# Fitting an antibody to the Lar restriction alleviation protein

This site on the Lar family restriction alleviation protein of Enterobacterales poses a mixed chemical problem. Oily side chains lie among acidic ones, beside an exposed strand. A binder has to cover the oily surface while leaving polar groups with partners or access to water.

Target sequence: MRELKACPFCNAQSRIESNRDWHRLVADHDDDCIIKDYEITYSASEGQREYMIEDWNRRAGDEADNLPSK

Starting antibody variable domains: VH: QVQLVQSGAEVKKPGASVKVSCKASGYTFTDHDMNWVRQATGQGLEWMGGMKVDGSGAGYAQKFQGRVTMTTNTAISTAYMELSSLRSEDTAVYYCVRHDRDYDSSGFYWIFDPWGQGTLVTVSS VL: QSVLTQPPSASGTPGQRVTISCSGSSSSIGKAYISWYQQLPGTAPKLLIYSNNKRASGVPDRFSGSKSGTSASLAIGGLQSEDEADYYCAASTPTSIAILVFGGGTRLTVL

Co-folded model of the target and the binder:
């Protein structure tokens, strides 16, 4: 079971709010968090909730497992 | 050469809408995401939003939520940004910027390159 | 106001080394990847540095970037008159979801 990681900047707990049209990644960011005033929304089509979790949890600089050559 | 060419300058009245186009060439349009940044005269750069080119996901600066619509036409490799309910403070140069991903031995990274030439939108009565 | 703080201006003479700083308001910014852009008057920004210290294609090696703690720096060695421009730092989210947050910009004058 995949869990959302906290905000990479302020460590606020993250959650996904959803309806039939969209998924939104939200957190109660600290007042000085660099992304406090931004909104992240994916469509509610099949698999998009899981992709949102993957995209949020993947961090730049992580080791690339089995990535294709450029 | 990888290139983003934007539509020409626009003059609009308050309350109107503007739609800026950004035509891509020199790369596979569907492999990369597109972002929009604006700059009021004499001011700094302000990120407005970005979208996956297939339309499935987007991020927006909260101040533009409800007024900004980003779309693509993949058949002609073109992205669009539409800003509605224009006010005088929306007078700015609007840029499209490609969002790319690169890989090396230390991981993967995000690149914002190239930029379009900019589109001046003037909002005046 | 910008969360990333840059000095509003900087200056140097030809041949000198100039450093432009970019400071965050919290230590969590240290997990961001910092990029730097040059904007000549009347033109679009041009990518100089991405991923803290990697030069974009075609950028001379006299431009370098670094990050330490909660601040980042752009250094320009061997300053030339064509380096007179506005310089912006930006933080990108370290996630696959792209959000780009700019500093306020620094106007570099070559004296």
């Amino acid at each position: 079971m995949r869990e959302l990681k906290a905000c990479p900047f302020c460590n606020a707990q993250s959650r996904i709010e959803s309806n039939r049209d969209w998924h939104r990644l939200v957190a109660d960011h600290d007042d000085d968090c660099i992304i406090k005033d931004y909104e992240i929304t994916y469509s509610a089509s099949e698999g998009q909730r899981e992709y949102m979790i993957e995209d949020w949890n993947r961090r730049a600089g992580d080791e690339a497992d089995n990535l294709p050559s450029k | 050469q990888v290139q983003l060419v934007q539509s020409g300058a626009e003059v609009k009245k308050p309350g109107a809408s503007v739609k800026v186009s950004c035509k891509a060439s020199g790369y596979t349009f569907t492999d990369h995401d597109m972002n929009w940044v604006r700059q009021a005269t004499g001011q700094g750069l302000e990120w407005m939003g970005g979208m996956k080119v297939d339309g499935s996901g987007a991020g927006y600066a909260q101040k533009f939520q409800g007024r900004v619509t980003m779309t693509t036409n993949t058949a002609i490799s073109t992205a669009y940004m539409e800003l509605s309910s224009l006010r005088s403070e929306d007078t700015a140069v609007y840029y499209c910027v490609r969002h790319d991903r690169d890989y090396d031995s230390s991981g993967f990274y995000w690149i914002f390159d190239p930029w379009g030439q900019g589109t001046l939108v003037t909002v005046s009565s | 106001q910008s969360v990333l703080t840059q000095p509003p201006s900087a200056s140097g003479t030809p041949g000198q080394r100039v450093t432009i700083s970019c400071s965050g308001s919290s230590s969590s910014i240290g997990k961001a990847y910092i990029s730097w852009y040059q904007q000549l008057p009347g033109t679009a920004p041009k990518l100089l540095i991405y991923s803290n210290n990697k030069r974009a294609s075609g950028v001379p090696d006299r431009f370098s970037g670094s990050k330490s703690g909660t601040s980042a720096s752009l250094a320009i060695g061997g300053l030339q008159s064509e380096d007179e421009a506005d310089y912006y730092c930006a933080a990108s989210t370290p996630t696959s979801i792209a959000i780009l947050v700019f500093g306020g910009g620094t106007r570099l004058t070559v004296l």

All structures and binding effects here are computed, not measured. Numbering runs sequentially along each chain.

At the start, the heavy chain forms backbone hydrogen bonds with target Glu39, Thr41 and Ser43, while the light chain's CDR-L3 loop covers target Phe9, Ile34, Tyr38 and Ile40. Each step modifies the best design so far, called the template.

## Step 1. What do heavy-chain D102S and light-chain S96K do?

Result: The pair is predicted to strengthen binding and enters the template. In CDR-L3, Lys96 keeps serine's backbone bond to target Asp55 but trades a hydrogen bond to target Arg58 for contact between like charges. Heavy-chain position 102 has no steady contact either way, so the gain has no clear explanation.

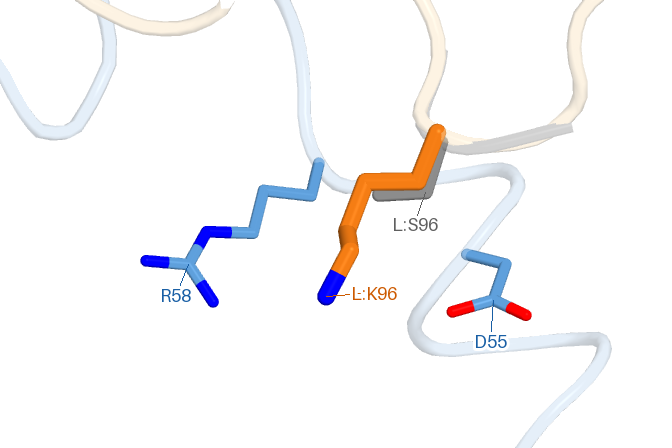
Light-chain S96K, with the old side chain gray, the new one orange, and target Asp55 and Arg58 blue. Dashes in these pictures mark polar contacts in a single prediction; the text follows the consensus of the predictions, so the two can differ.

## Step 2. Does heavy-chain D104S matter?

Result: Predicted binding is essentially unchanged, and the template stays. This CDR-H3 aspartate has no lasting partner, and serine only grazes target Pro68.

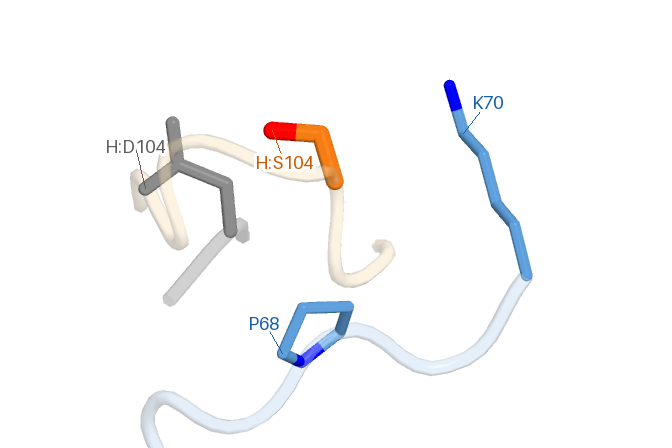
Heavy-chain D104S with target Pro68 and Lys70.

## Step 3. How do heavy-chain K52Y and G107S fare?

Result: The calculation shows no clear preference, so neither is kept. In CDR-H2, Tyr52 replaces a salt bridge to target Asp55 with hydrogen bonds to target Asp55 and Tyr42, possibly an even trade. Ser107 in CDR-H3 finds no steady partner.

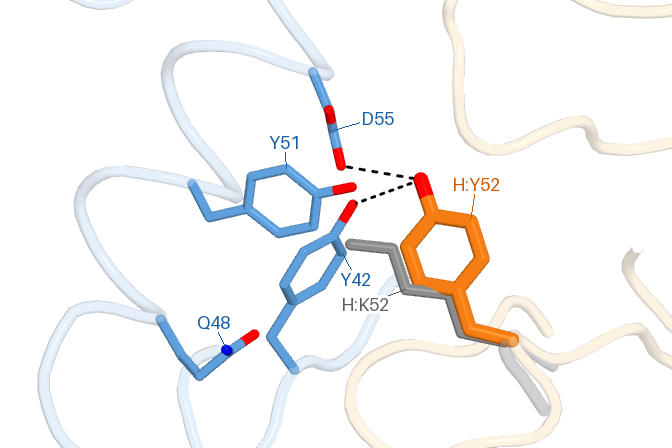
Heavy-chain K52Y with target Tyr42 and Asp55.

## Step 4. What about heavy-chain G57T and F108Y with light-chain S28G and I99N?

Result: The set is predicted to destabilize the complex greatly and is dropped. Light-chain Ile99 rests against target Ile35, Tyr38 and Ile40, a patch that polar asparagine hardly reaches. Light-chain Gly28 and heavy-chain Tyr108 also loosen their contacts, although heavy-chain Thr57 gains target Tyr42. Lost hydrophobic contact is a plausible cause, but no swap is isolated.

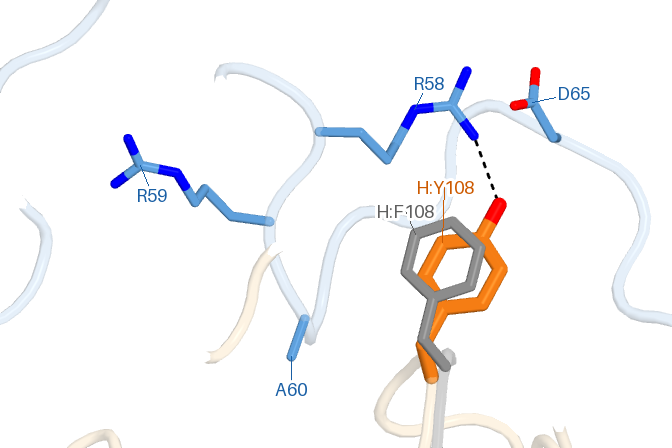
Heavy-chain F108Y with target Arg58 and Ala60.

## Step 5. What follows from heavy-chain S56A with light-chain P94S, T95I and K96L?

Result: Expected binding is about the same, and the template stands. In CDR-L3, Ser94 gives up proline's hold on target Pro8 and Phe9, while Ile95 reaches target Pro8 and Leu96 meets target Ile40 and Trp56. These changes may cancel. Heavy-chain Ala56 keeps the backbone bond to target Ser43.

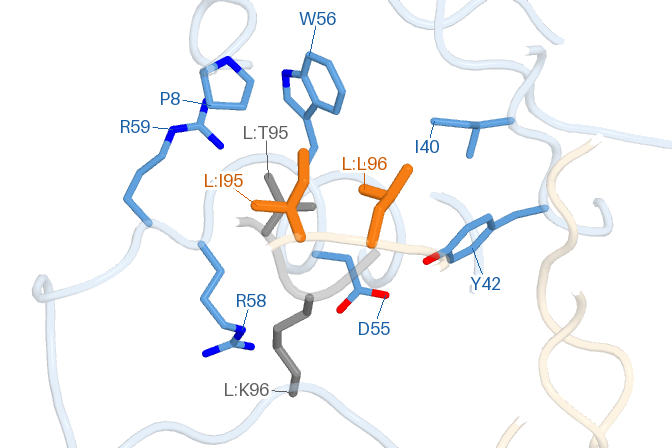
Light-chain T95I and K96L with target Pro8, Ile40, Asp55 and Trp56.

## Step 6. How do heavy-chain G57A, H99A and G107S combine with light-chain T93P?

Result: This design is expected to be a stronger binder and becomes the template. In CDR-H2, Ala57 sets a methyl group against target Tyr42, which glycine only brushes. Light-chain Pro93 keeps target Phe9 and exchanges target Ile35 for Ile34. Heavy-chain Ala99 and Ser107 make little or no contact. The antibody also shifts, and heavy-chain Lys52 loses its salt bridge, so credit belongs to the set.

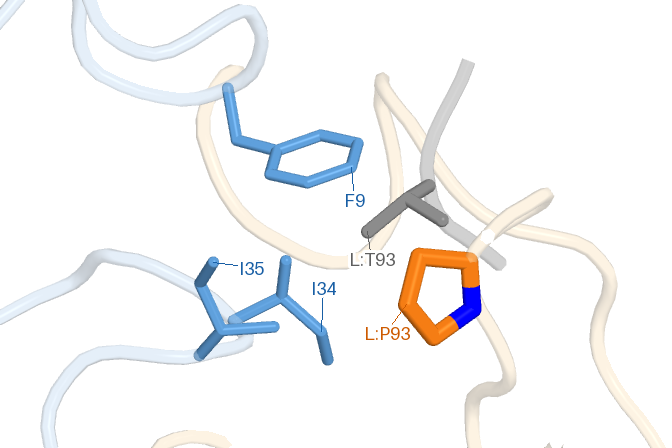
Light-chain T93P with target Phe9, Ile34 and Ile35.

## Step 7. What happens with light-chain A91R and V101T?

Result: The calculation strongly disfavors the pair, and it is dropped. In CDR-L3, Val101 lies against target Ile34 and Tyr38, whereas threonine offers just a hydrogen bond to the tyrosine. Light-chain Arg91 now reaches the isoleucine. Both swaps add polarity beside an oily patch, which is probably costly.

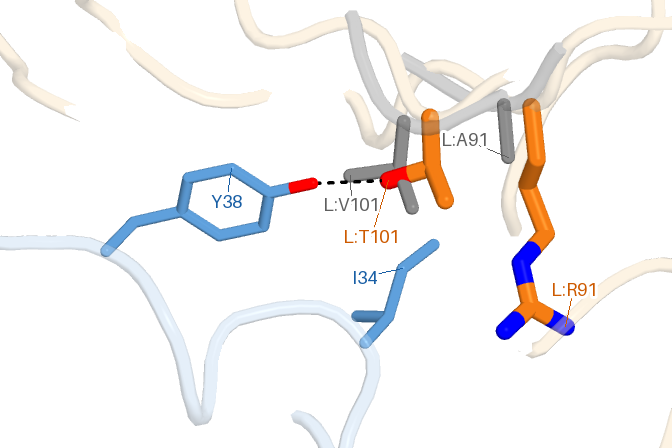
Light-chain V101T and A91R with target Ile34 and Tyr38.

## Step 8. What do heavy-chain F108S and light-chain V101S change?

Result: They are predicted to weaken binding and are not kept. Removing the CDR-H3 ring loses contact with target Leu67 and Pro68. Light-chain Ser101 still meets target Ile34 and Tyr38, but with less nonpolar surface than valine. Either loss could matter.

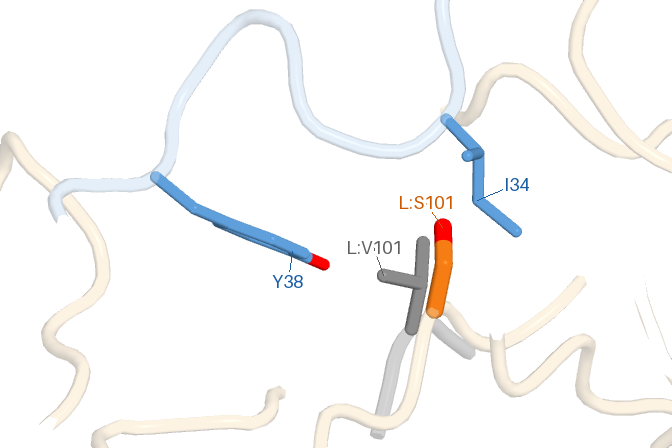
Light-chain V101S with target Ile34 and Tyr38.

## Step 9. What about heavy-chain S56Y and Y103E with light-chain A91R and T95I?

Result: A much weaker binder is expected, so the template stays. Heavy-chain Tyr56 adds target Ser45 and Gln48, while heavy-chain Glu103 loses target Leu67. Light-chain Ile95 leaves target Phe9 for Trp56 and Arg59, and the antibody shifts. Light-chain Arg91 again brings a charged side chain against target Ile34, making it one suspect among several.

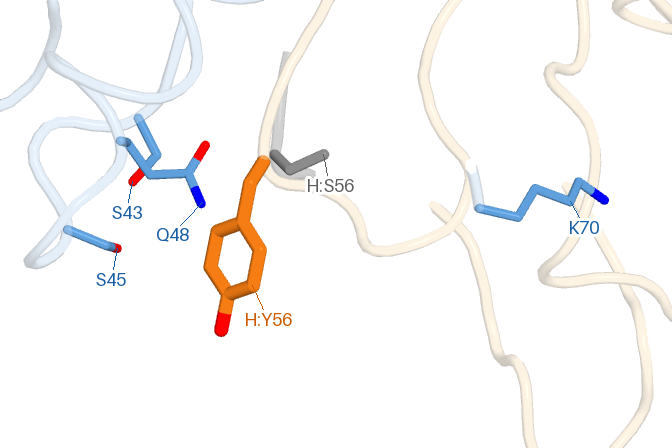
Heavy-chain S56Y with target Ser43, Ser45 and Gln48.

## Step 10. What if heavy-chain A57G and S107G restore the glycines?

Result: The reversal is predicted to destabilize the complex and is dropped. Position 57 loses its snug contact with target Tyr42, while position 107 loses only a glancing one with target Leu67. That points to the alanine as useful, though both glycines may also loosen their loops.

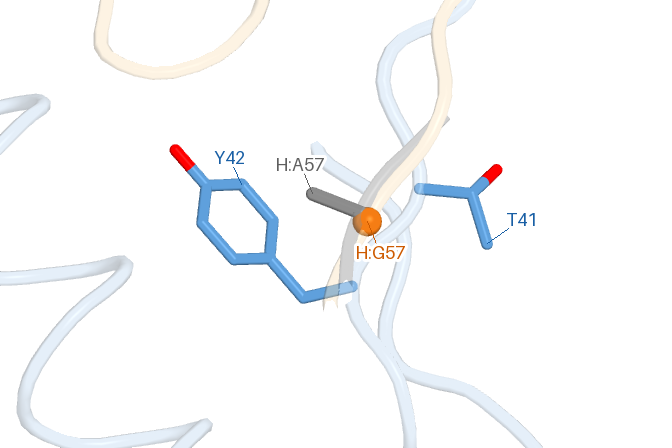
Heavy-chain A57G with target Thr41 and Tyr42.

## Step 11. How does heavy-chain A58I fare?

Result: This swap is predicted to weaken binding sharply, so alanine stays. The CDR-H2 backbone bond to target Thr41 survives, and the contacts do not explain so large a loss. A branched side chain may fit poorly where the strands pair.

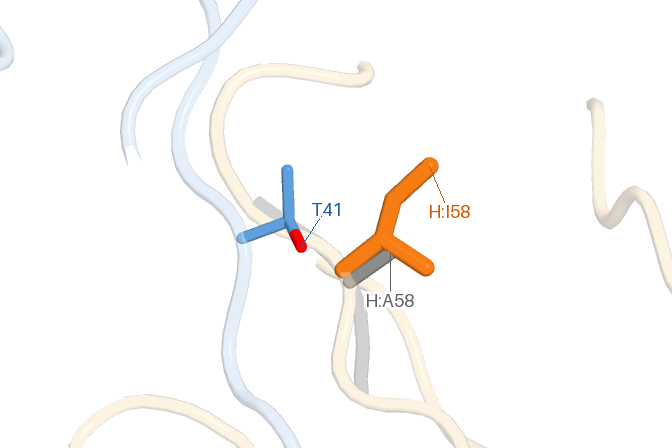
Heavy-chain A58I with target Thr41.

## Step 12. What do light-chain S27M and V101Y do?

Result: They are heavily disfavored by the calculation and left out. In CDR-L1, Met27 touches more of the target but forfeits serine's hydrogen bond to the backbone of target Phe9. Nearby light-chain Ser25 loses a bond to target Asp32. Light-chain Tyr101 keeps valine's partners, so lost bonds or excess bulk may be responsible.

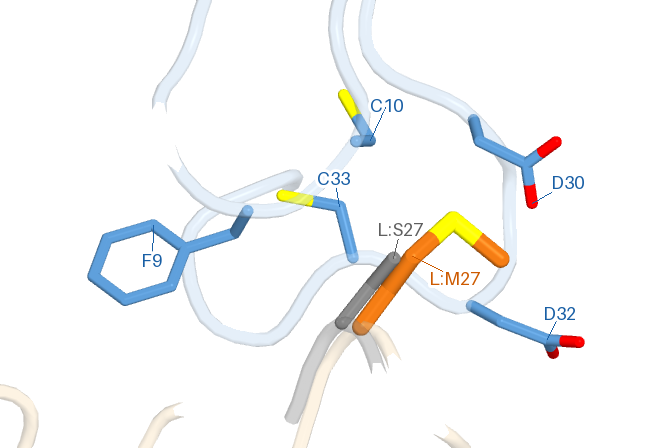
Light-chain S27M with target Phe9, Cys10, Asp30 and Asp32.

## Step 13. Does light-chain K96S matter?

Result: Computed binding holds roughly level, and the template keeps lysine. Serine exchanges hydrogen bonds to target Ser69 and Lys70 for one to target Tyr42. Lysine thus seems dispensable in this template, whatever its role in step 1.

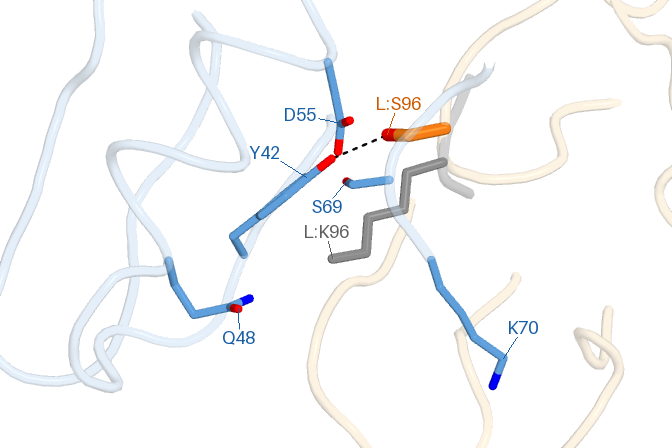
Light-chain K96S with target Tyr42, Asp55, Ser69 and Lys70.

## Step 14. What happens with light-chain T95L?

Result: The swap is predicted to stabilize the complex and joins the template. Both side chains touch target Phe9, but leucine's larger nonpolar surface probably suits the ring better. Light-chain Lys96 also gains a salt bridge to target Asp55, and heavy-chain Gln62 bonds to the backbone of target Lys36. Isoleucine appears here only in mixed sets, so its own effect is unknown.

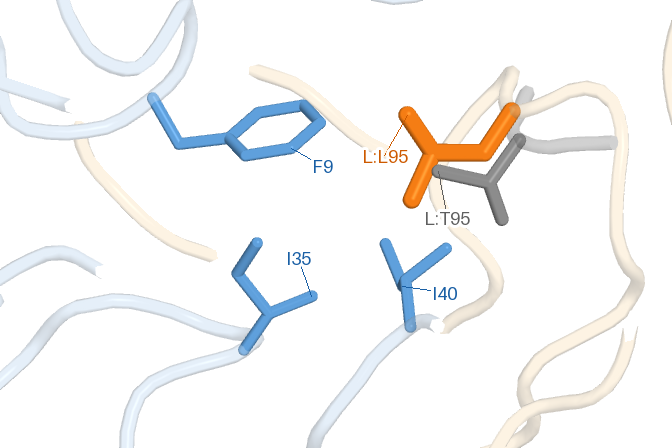
Light-chain T95L with target Phe9, Ile35 and Ile40.

## Step 15. What happens with light-chain A91L?

Result: The design is expected to be a weaker binder, so alanine stays. Leucine makes fuller contact with target Ile34, but light-chain Val3 and Ser25 lose contacts with target Asp32. Together with the arginine variants, this suggests that bulk at position 91 disturbs the surrounding fit.

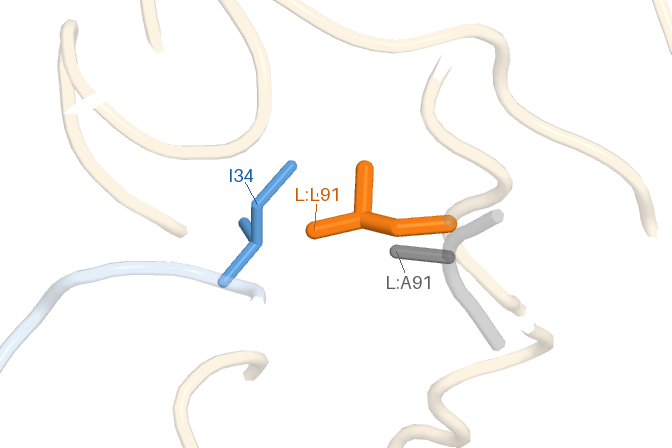
Light-chain A91L with target Ile34.

## Step 16. How does light-chain V101G fare?

Result: The calculation disfavors it, and valine remains. Glycine loses target Ile34 and scarcely reaches target Tyr38. This lone swap supports the idea that valine fills a hydrophobic space beside them.

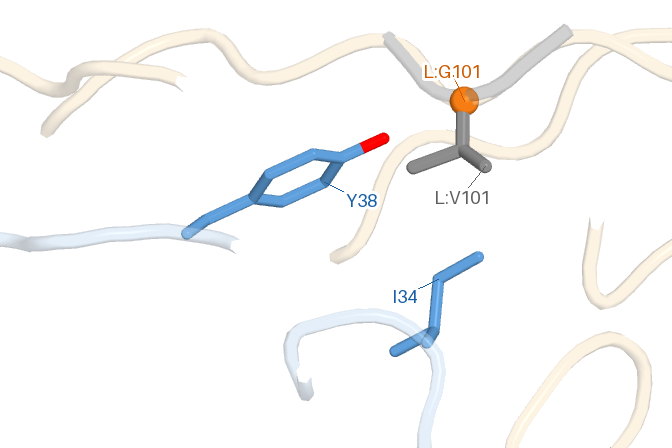
Light-chain V101G with target Ile34 and Tyr38.

## Step 17. What do light-chain A32G and I97P change?

Result: Binding is predicted to weaken, and neither is kept. In CDR-L3, proline loosens isoleucine's contact with target Ile40 and may constrain the loop. Gly32 in CDR-L1 merely skims target Ile34, but its effect cannot be separated.

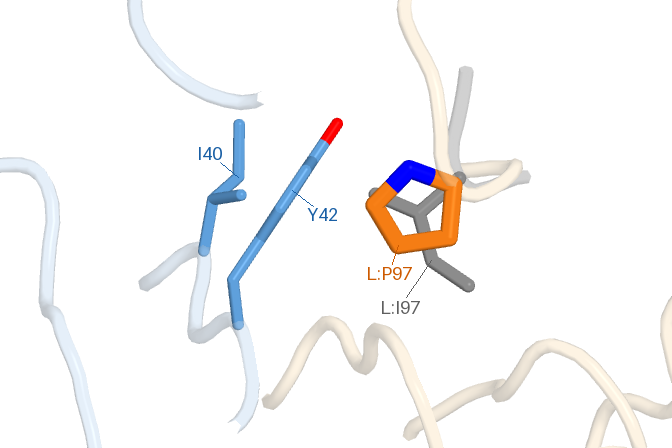
Light-chain I97P with target Ile40 and Tyr42.

## Step 18. What about heavy-chain G55N and Y103W with light-chain S26L and S27Y?

Result: The set is predicted to destabilize the complex severely and is dropped. Light-chain Tyr27, like methionine, loses the bond to the backbone of target Phe9. Heavy-chain Trp103 settles against target Pro68, while heavy-chain Asn55 and light-chain Leu26 make little or no contact. Heavy-chain Ser56 loses its bonds to target Ser43 and Gln48, so broken hydrogen bonds may outweigh the added surface.

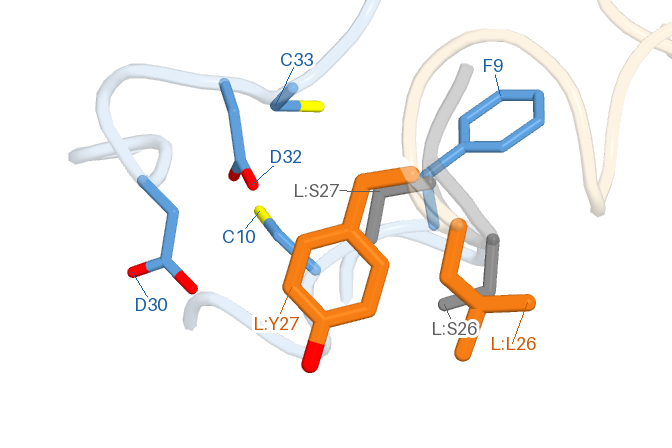
Light-chain S27Y and S26L with target Phe9, Cys10, Asp30 and Asp32.

## What this target wants

The best design comes from step 14 and is expected to bind far more strongly than the start. It carries heavy-chain G57A, H99A, D102S and G107S, plus light-chain T93P, T95L and S96K.

Final sequence: VH: QVQLVQSGAEVKKPGASVKVSCKASGYTFTDHDMNWVRQATGQGLEWMGGMKVDGSAAGYAQKFQGRVTMTTNTAISTAYMELSSLRSEDTAVYYCVRADRSYDSSSFYWIFDPWGQGTLVTVSS VL: QSVLTQPPSASGTPGQRVTISCSGSSSSIGKAYISWYQQLPGTAPKLLIYSNNKRASGVPDRFSGSKSGTSASLAIGGLQSEDEADYYCAASPPLKIAILVFGGGTRLTVL

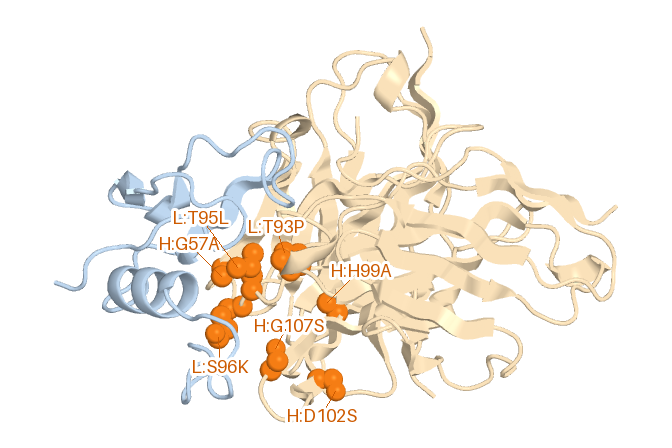
The final complex, with the target pale blue, the binder pale orange and the changed side chains as orange spheres.

The predictions favor a nonpolar CDR-L3, with light-chain Pro93, Leu95, Ile97, Ile99 and Val101 covering target Phe9, Ile34, Tyr38 and Ile40. Single swaps support the leucine and valine most directly, while light-chain position 96 appears tolerant.

Around that patch, they favor small side chains. Heavy-chain Ala57 and Ala58 sit along the target strand, light-chain Ser25 and Ser27 supply hydrogen bonds to the target's loops, and light-chain Ala91 lies beside target Ile34.

They disfavor bulk at heavy-chain 58 and light-chain 91, and removal of the side chain at light-chain 101. Less certainly, mixed sets argue against large residues at light-chain 27 and 101, polar ones at 99 and 101, and proline at 97. In these models, added contact seems to help most when the surrounding hydrogen bonds survive.